# Changing a minibinder against a HIT domain-containing protein

The binder covers a surface built from the target's N-terminal helical region, the loop that follows it, and two further loop segments. The surface mixes exposed nonpolar side chains with charged residues and accessible backbone. The target is a HIT domain-containing protein from Actinomycetota, and its sequence here may be one domain of the protein.

Target sequence: MPDECLFCRIAVGEIPAEVVRRENGMVAFNDINPQTPVHVLVIPERHVASLAGVEGLTPEERSEMLAFIAAVARDHDLEPAGYRVTTNHGDDARQSVHHLHWHVMGGTRMSDMM

Starting binder, 69 residues: SSSEEELKYLLRLLEHLLRKEGIPPDEEFMERMRSLMEKAKNGELTTAEAMDQMYEVYMEAMERARRRR

The predicted pose of the binder on its target:
């Protein structure tokens, strides 16, 4: 299962990516398909498929994940103008990679959500 | 949300990494990558096997272009 997962391999460094931050069991790297001037993916090193599986993470990992997302936005100077954080579960959300990942996006005025 | 989407992401990532090193992907590289992705799609390779082999193709391309002693 983890060896079938691209994001697991990126998380442990088996496949290189543009990693911008790594700490406390969390990894951030630039999305290869950026939709905004800053578009960073945040993943836990531990494989859970989506937010629906978040109880597969320890309470500490859940807390570290939220703090890490905020730190990534701060690292990219997104706090003054604002940023959007999203995660997807399931077909209606068009989830394509089944490893929990958060999109941290900013650097431009974004369209309304729907 | 299939293994196809993960392998497409991997291909774009490896292409990007080659271009960063000044090694634009050539026709042979792309044909080998597409062949591996097709084998994964039709079940001849697992996703893990396809990723392993795609990374090997990438490493071969890097080695050929960066090194000649």
């Amino acid at each position: 299962m983890p060896d079938e997962c691209l994001f697991c391999r990126i998380a442990v460094g088996e496949i290189p990516a543009e990693v911008v931050r790594r700490e406390n069991g969390m990894v951030a790297f630039n999305d290869i398909n950026p939709q905004t001037p800053v578009h960073v993916l945040v993943i836990p090193e531990r494989h859970v498929a989506s937010l629906a599986g978040v109880e597969g993470l320890t309470p500490e990992e859940r807390s570290e994940m939220l703090a890490f997302i905020a730190a990534v936005a701060r690292d990219h100077d997104l706090e003054p103008a604002g940023y959007r954080v999203t995660t997807n579960h399931g077909d209606d959300a068009r989830q394509s990679v089944h490893h929990l990942h958060w999109h941290v996006m900013g650097g431009t005025r974004m369209s309304d959500m729907m | 949300s299939s293994s196809e989407e993960e392998l497409k992401y991997l291909l774009r990532l490896l292409e990007h990494l080659l271009r960063k090193e000044g090694i634009p992907p050539d026709e042979e590289f792309m044909e080998r990558m597409r062949s591996l992705m097709e084998k994964a799609k039709n079940g001849e390779l697992t996703t893990a096997e396809a990723m392993d082999q795609m990374y090997e193709v990438y490493m071969e391309a890097m080695e050929r272009a960066r090194r000649r002693r």

The binder meets this surface with its first and third helices. All structures and effects on binding come from computation, and none is measured. Each step changes the baseline, the best design so far, and is judged against it.

## Step 1: S2N

Binder Ser2, at the start of helix 1, only grazes target Ser96. The model says S2N leaves the interface about as strong as before. Asparagine rests against target Ser96 and His98 and hydrogen-bonds to the histidine, but contacts at this helix tip seem to add little. The baseline stands.

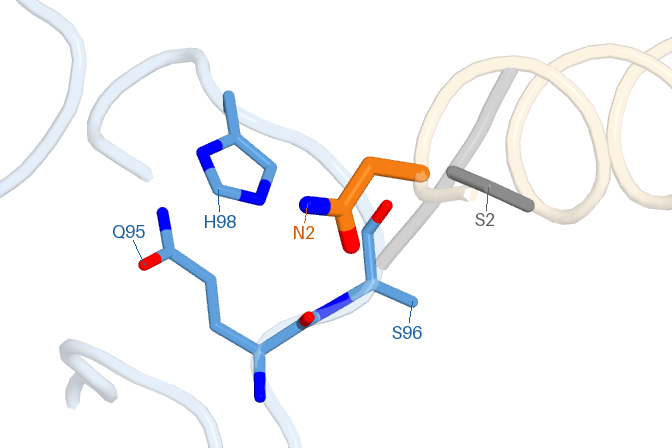
S2N beside target Gln95, Ser96 and His98, with the old side chain gray, the new one orange and target residues blue. In every panel, a dashed line is a polar contact in that particular model; the text goes by what most predictions agree on, which may be fewer bonds.

## Step 2: L17F, A48Q, Y55R

Binder Leu17 in helix 1 and Tyr55 in helix 3 both lie against target Pro16. Binder Ala48 touches target Asp3 and Glu4, and its backbone bonds to Glu4 and Arg9. Predicted affinity comes out level.

The phenylalanine spans target Pro16 to Glu18 and the arginine bonds to the backbone of target Glu14, while the glutamine keeps only a contact with target Glu4. Gains and losses may cancel, and nothing is kept.

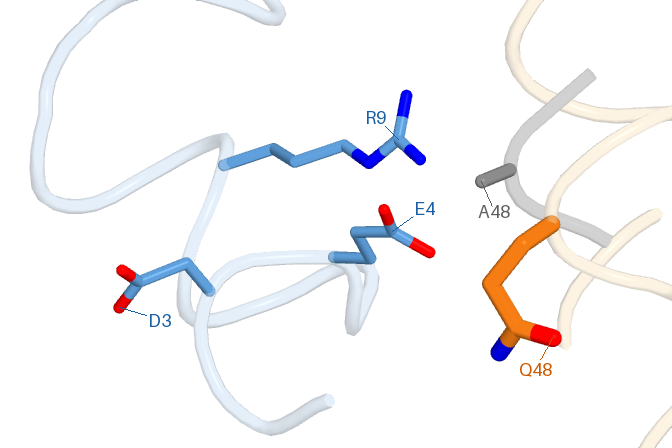
A48Q with target Asp3, Glu4 and Arg9.

## Step 3: L13Q

Binder Leu13, in helix 1, lightly brushes target Ile10, Ile15, Pro16, Ala17 and Ile32. The predicted effect of L13Q on binding is a large reduction. Glutamine bonds to the backbone of target Pro16, but binder Glu6 and Tyr9 lose their hydrogen bonds to the target. An amide probably suits this greasy hollow poorly and unsettles the helix, so leucine stays.

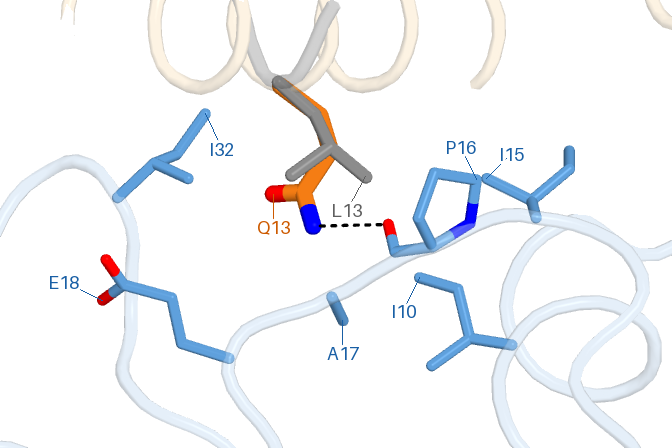
L13Q among target Ile10, Ile15, Pro16, Ala17, Glu18 and Ile32.

## Step 4: Y9R, K20Y, T47N

Binder Tyr9 nestles against target Leu6, Phe7 and Ile32 and hydrogen-bonds to Asp31 and the Ile32 backbone. Binder Lys20 pairs with target Glu18, and the backbone of binder Thr47 bonds to target Glu4. In short, the prediction is much worse.

The model cannot place this variant reliably, and it is dropped. Putting a charge where the ring sat is a plausible cause, though the lost salt bridge or T47N could contribute.

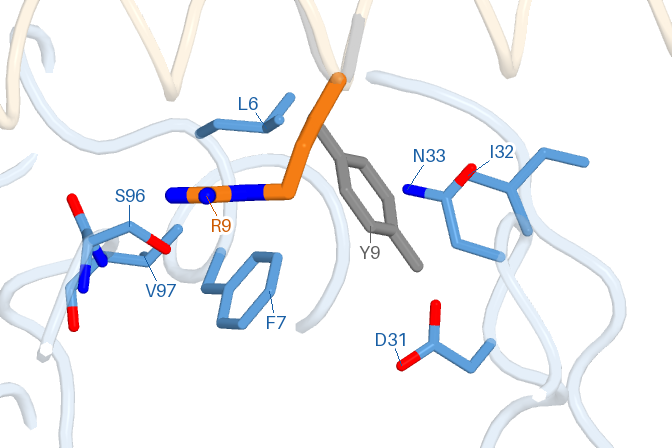
Y9R laid onto the earlier design's pose, near target Leu6, Phe7, Asp31 and Ile32.

## Step 5: A48G, M51L, Y55L

All three changes lie in helix 3. Binder Ala48 touches target Asp3, Glu4 and Arg9, Met51 lies across target Glu4, Cys5, Leu6 and Arg9, and Tyr55 meets target Pro16. The model says the set strengthens the interface, and it becomes the baseline.

Glycine keeps the backbone bonds to target Glu4 and Arg9. Binder Leu51 contacts target Leu6, Arg9 and Ile15, while binder Leu55 hardly reaches the target. More compact side chains may let the helix seat better, but no single change can be credited.

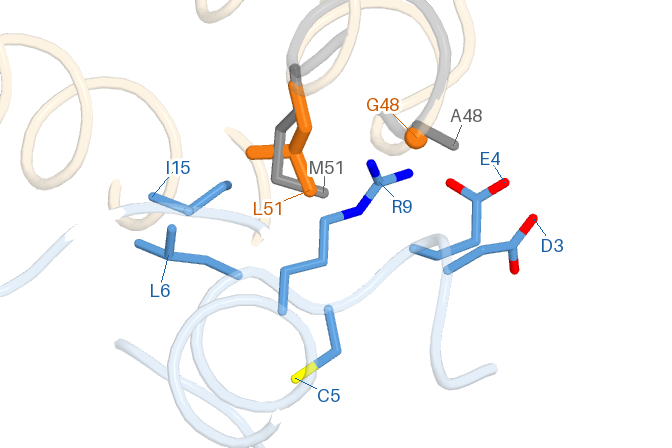
M51L and A48G with target Asp3, Glu4, Cys5, Leu6, Arg9 and Ile15.

## Step 6: S2Q, Y9S, L55M

Binder Ser2 now bonds to the backbone of target Ser96, Tyr9 sits between target Leu6 and Ile32, and Leu55 skims target Glu14 to Pro16. Predicted affinity falls sharply.

Methionine gains packing on target Ile15 and Pro16, and glutamine touches only target His98. Serine replaces neither the tyrosine's packing nor its hydrogen bonds, which is probably the main loss. The set is discarded.

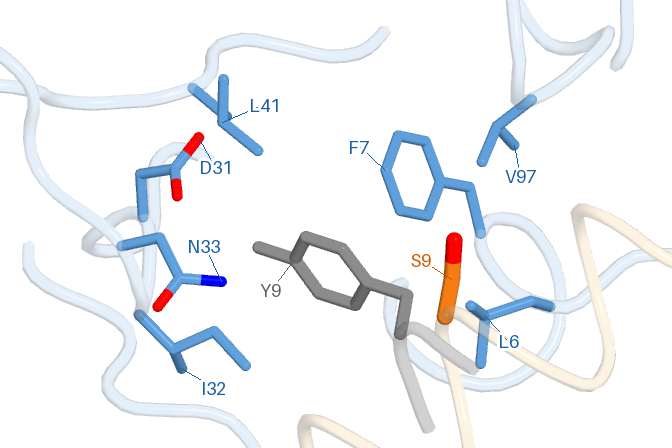
Y9S with target Leu6, Phe7, Asp31 and Ile32.

## Step 7: E6N, L51S, D52M

Binder Glu6 rests on target Leu6 and Val97, Leu51 covers target Leu6, Arg9 and Ile15, and Asp52 forms a salt bridge with target Arg9. The computed effect on binding is a steep reduction. No dependable binding arrangement emerges, perhaps because helix 3 gives up both nonpolar packing and a charge pair. The baseline holds.

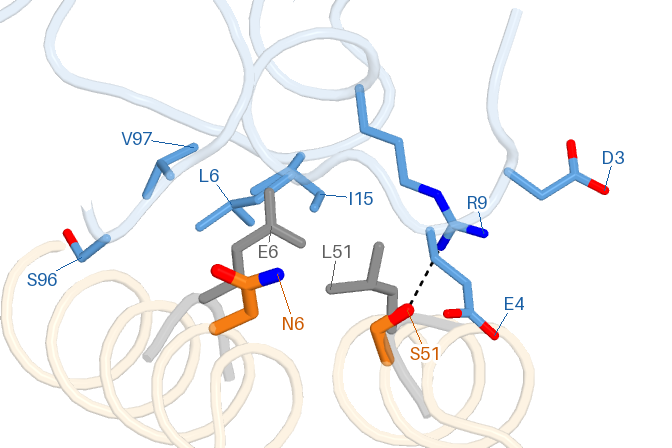
E6N and L51S near target Glu4, Leu6, Arg9, Ile15 and Val97.

## Step 8: D52Y

This change concerns only binder Asp52, the partner of target Arg9. The short verdict from the model is much worse. Tyrosine scarcely reaches the arginine, and a new bond from binder Thr46 to target Glu4 does not compensate. The salt bridge appears important, and aspartate stays.

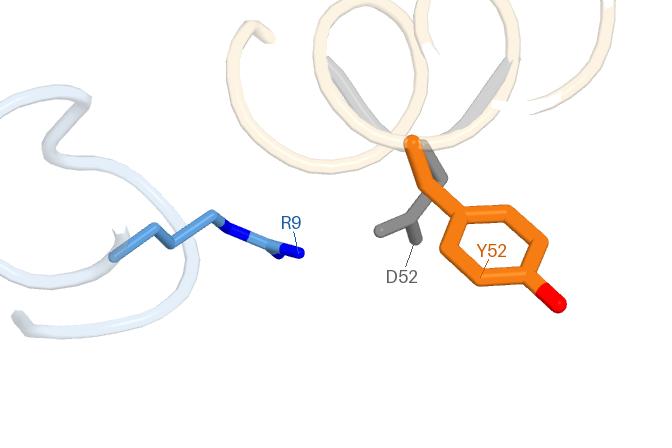
D52Y beside target Arg9.

## Step 9: Y9N, L13F, T47K

Binder Tyr9 spans target Leu6, Phe7, Asp31 and Ile32, Leu13 touches target Ala17, and Thr47 makes its backbone bond to target Glu4. The model says these changes greatly weaken the interface.

Phenylalanine packs widely in the hollow around target Ile15, and lysine contacts target Glu4. Asparagine, however, makes only glancing contact, so the added packing apparently cannot make up for the tyrosine. None is carried forward.

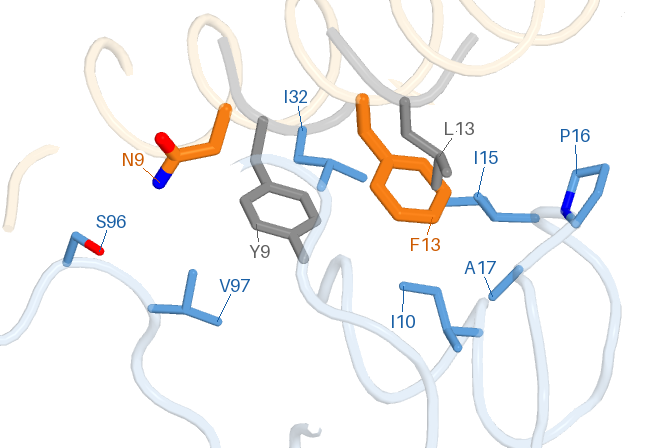
Y9N and L13F with target Ile10, Ile15, Pro16, Ile32 and Val97.

## Step 10: E6A, L51Y, L55F

Binder Glu6 and Leu51 both touch target Leu6, while binder Leu55 hovers near target Pro16. Predicted affinity is well down.

Alanine nearly loses contact, the new tyrosine lies along target Glu4 to Leu6, and phenylalanine meets target Pro16. Binder Tyr9 loses its bond to target Asp31. Too little bulk at position 6 or too much at 51 could shift the binder, and the set is dropped.

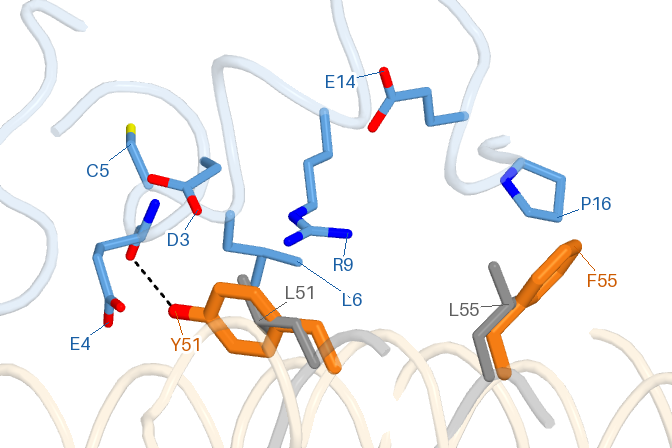
L51Y and L55F with target Glu4, Cys5, Leu6, Arg9 and Pro16.

## Step 11: E5N

Binder Glu5, in helix 1, leans on target Ser96. The predicted effect of E5N on binding is neutral. Asparagine keeps that contact, while binder Glu6 gains a hydrogen bond and binder Ser2 loses one. Charge seems unnecessary here, and the baseline is unchanged.

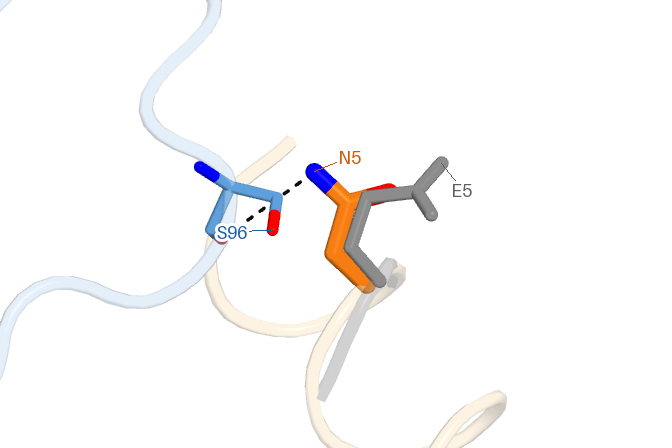
E5N beside target Ser96.

## Step 12: E6D, T47L, L55F

Binder Glu6 contacts target Leu6 and Val97, Thr47 bonds through its backbone to target Glu4, and Leu55 lies just off target Pro16. In a word, the prediction is even, so the baseline remains.

Aspartate bonds to the backbone of target Leu6. Leucine preserves the bond to target Glu4, which needs no particular side chain, and phenylalanine again meets target Pro16. Its tolerance here suggests that the loss in step 10 comes from E6A or L51Y.

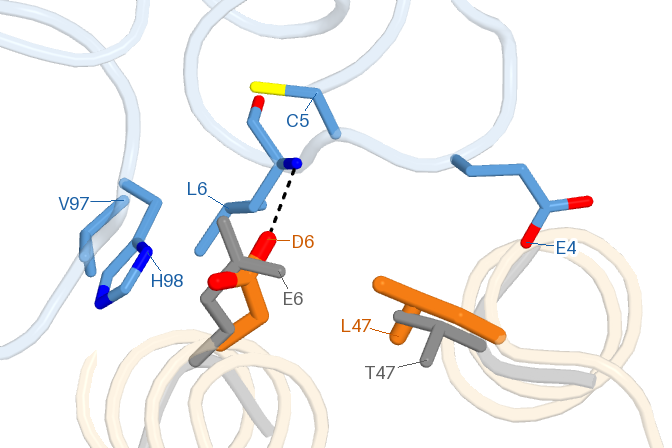
E6D and T47L with target Glu4, Cys5, Leu6, Val97 and His98.

## Step 13: E6L, R12E, L55Q

Binder Glu6 sits by target Leu6 and Val97, Arg12 lies on target Ile32 and bonds to Asn33, and Leu55 makes little contact. The model says the set weakens the interface severely.

Leucine keeps both of the glutamate's contacts, and glutamine bonds to the backbone of target Glu14. The new glutamate holds target Asn33 but leaves Ile32, and binder Tyr9 loses target Asp31. The cause cannot be assigned from this set, which is rejected.

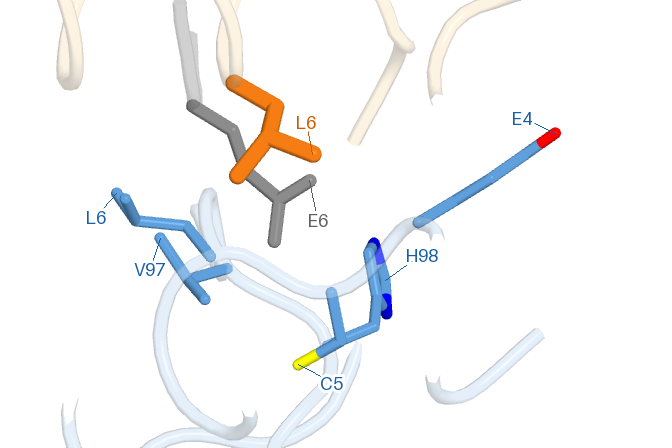
E6L with target Glu4, Cys5, Leu6, Val97 and His98.

## Step 14: S2T, L10Y, L51E

Binder Ser2 contacts target Ser96 and His98, while binder Leu10 and Leu51 together cover target Leu6 and Ile15. Predicted affinity drops steeply, and the model finds no trustworthy placement. A larger ring and a carboxylate probably both fit this nonpolar patch badly. The baseline stays.

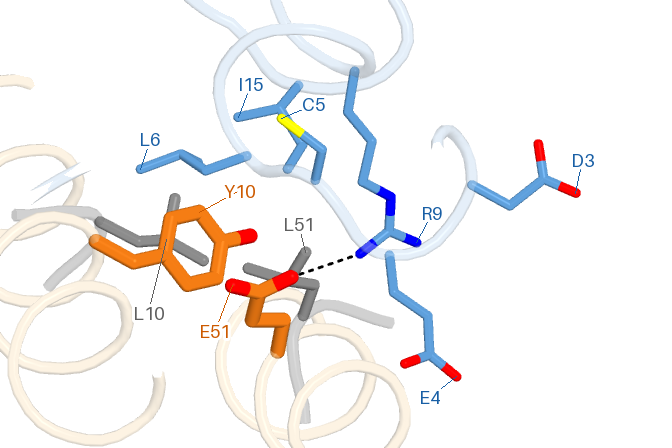
L51E and L10Y near target Glu4, Leu6, Arg9 and Ile15.

## Step 15: E6L

Here binder Glu6, against target Leu6 and Val97, changes alone. The modelled effect on binding is a large reduction. Leucine touches only target Leu6, and the binder's Ser2, Glu5 and Tyr9 each lose a contact. With target backbone close by, the site may need a polar tip despite its greasy neighbors. E6L is dropped, and could by itself account for step 13.

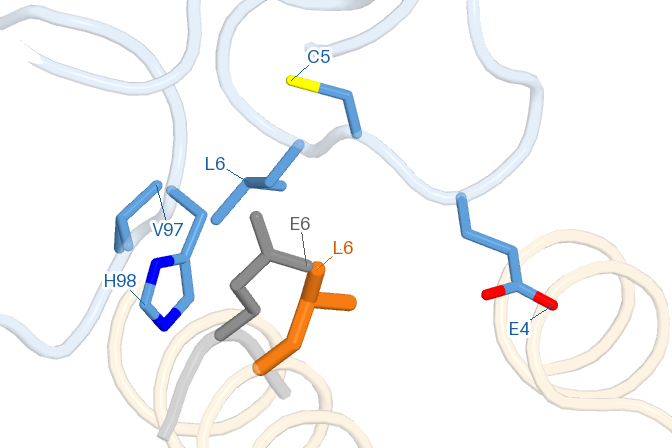
E6L alone, with target Glu4, Cys5, Leu6, Val97 and His98.

## Step 16: L10W, K20Y, L55R

Binder Leu10 fits against target Leu6 and Ile15, Lys20 pairs with target Glu18, and Leu55 sits at the rim. Put briefly, the prediction is far worse, with no reliable docking. Tryptophan may overfill the leucine's space, and the lysine's salt bridge is removed too. Nothing is retained.

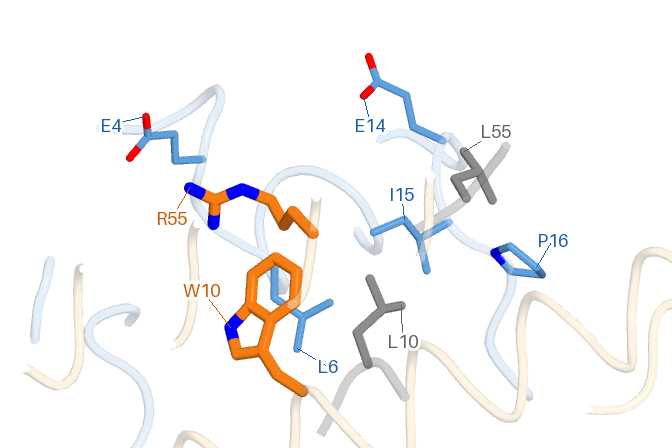
L10W and L55R near target Glu4, Leu6, Glu14, Ile15 and Pro16.

## Step 17: T46V

Binder Thr46, in the loop before helix 3, only just reaches target Glu4. The model says T46V leaves the interface intact. The similarly shaped valine is equally distant, so the hydroxyl seems to contribute little. The baseline keeps threonine.

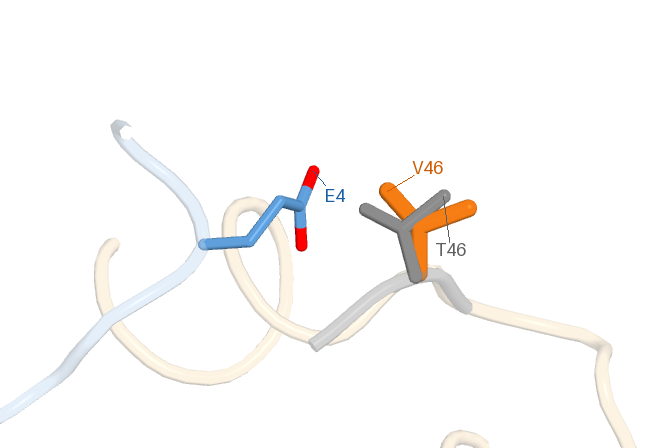
T46V beside target Glu4.

## Step 18: E6Q

Binder Glu6 lies against target Leu6 and Val97 without a hydrogen bond to either. Predicted affinity goes up, and E6Q joins the baseline.

Glutamine keeps both contacts and bonds to the backbone of target Glu4 and Leu6. It has glutamate's reach, but its neutral amide can donate as well as accept hydrogen bonds. That likely explains its advantage over both the acids and leucine.

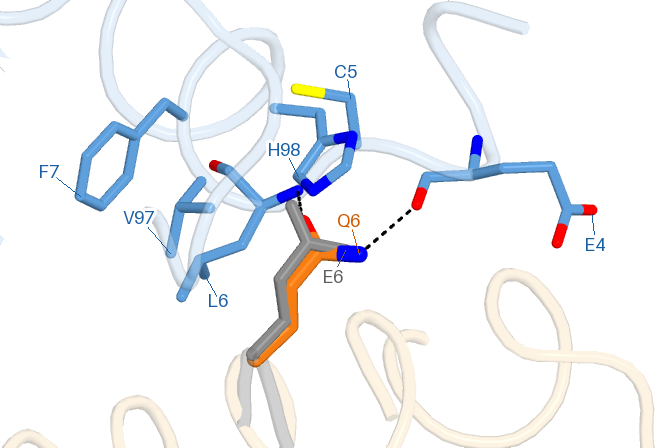
E6Q with target Glu4, Cys5, Leu6, Phe7, Val97 and His98.

## What this target wants

The best design carries E6Q, A48G, M51L and Y55L. It is predicted to bind better than the start, with a confidently modelled interface.

Final binder: SSSEEQLKYLLRLLEHLLRKEGIPPDEEFMERMRSLMEKAKNGELTTGEALDQMLEVYMEAMERARRRR

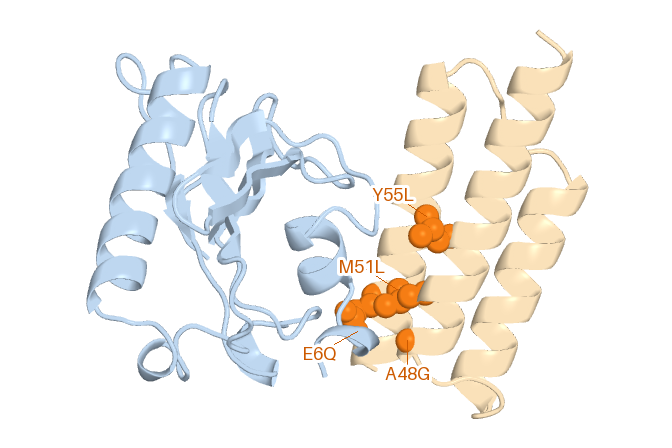
The final complex, with the target pale blue, the binder pale orange and the changed side chains as orange spheres.

The predictions favor a nonpolar center over target Leu6, Phe7, Ile15 and Ile32, supplied by binder Tyr9 and leucines at 10, 13 and 51. The tyrosine also bonds to target Asp31. Every variant that replaces it, or puts a larger ring at 10, fares badly, though always alongside other changes.

Around that center, the model favors glutamine at binder position 6 for the target's backbone and aspartate at 52 for target Arg9. The best design also keeps binder Arg12 on target Asn33, His16 and Lys20 on target Glu18, and backbone bonds from Thr47 and Gly48 to target Glu4. Binder positions 2, 5, 46, 47 and 55 look more permissive.

The clearest predicted penalties come from leucine at 6, glutamine at 13 and tyrosine at 52. Extra contacts at the rim do not appear to repay disturbing the center or its salt bridge to target Arg9.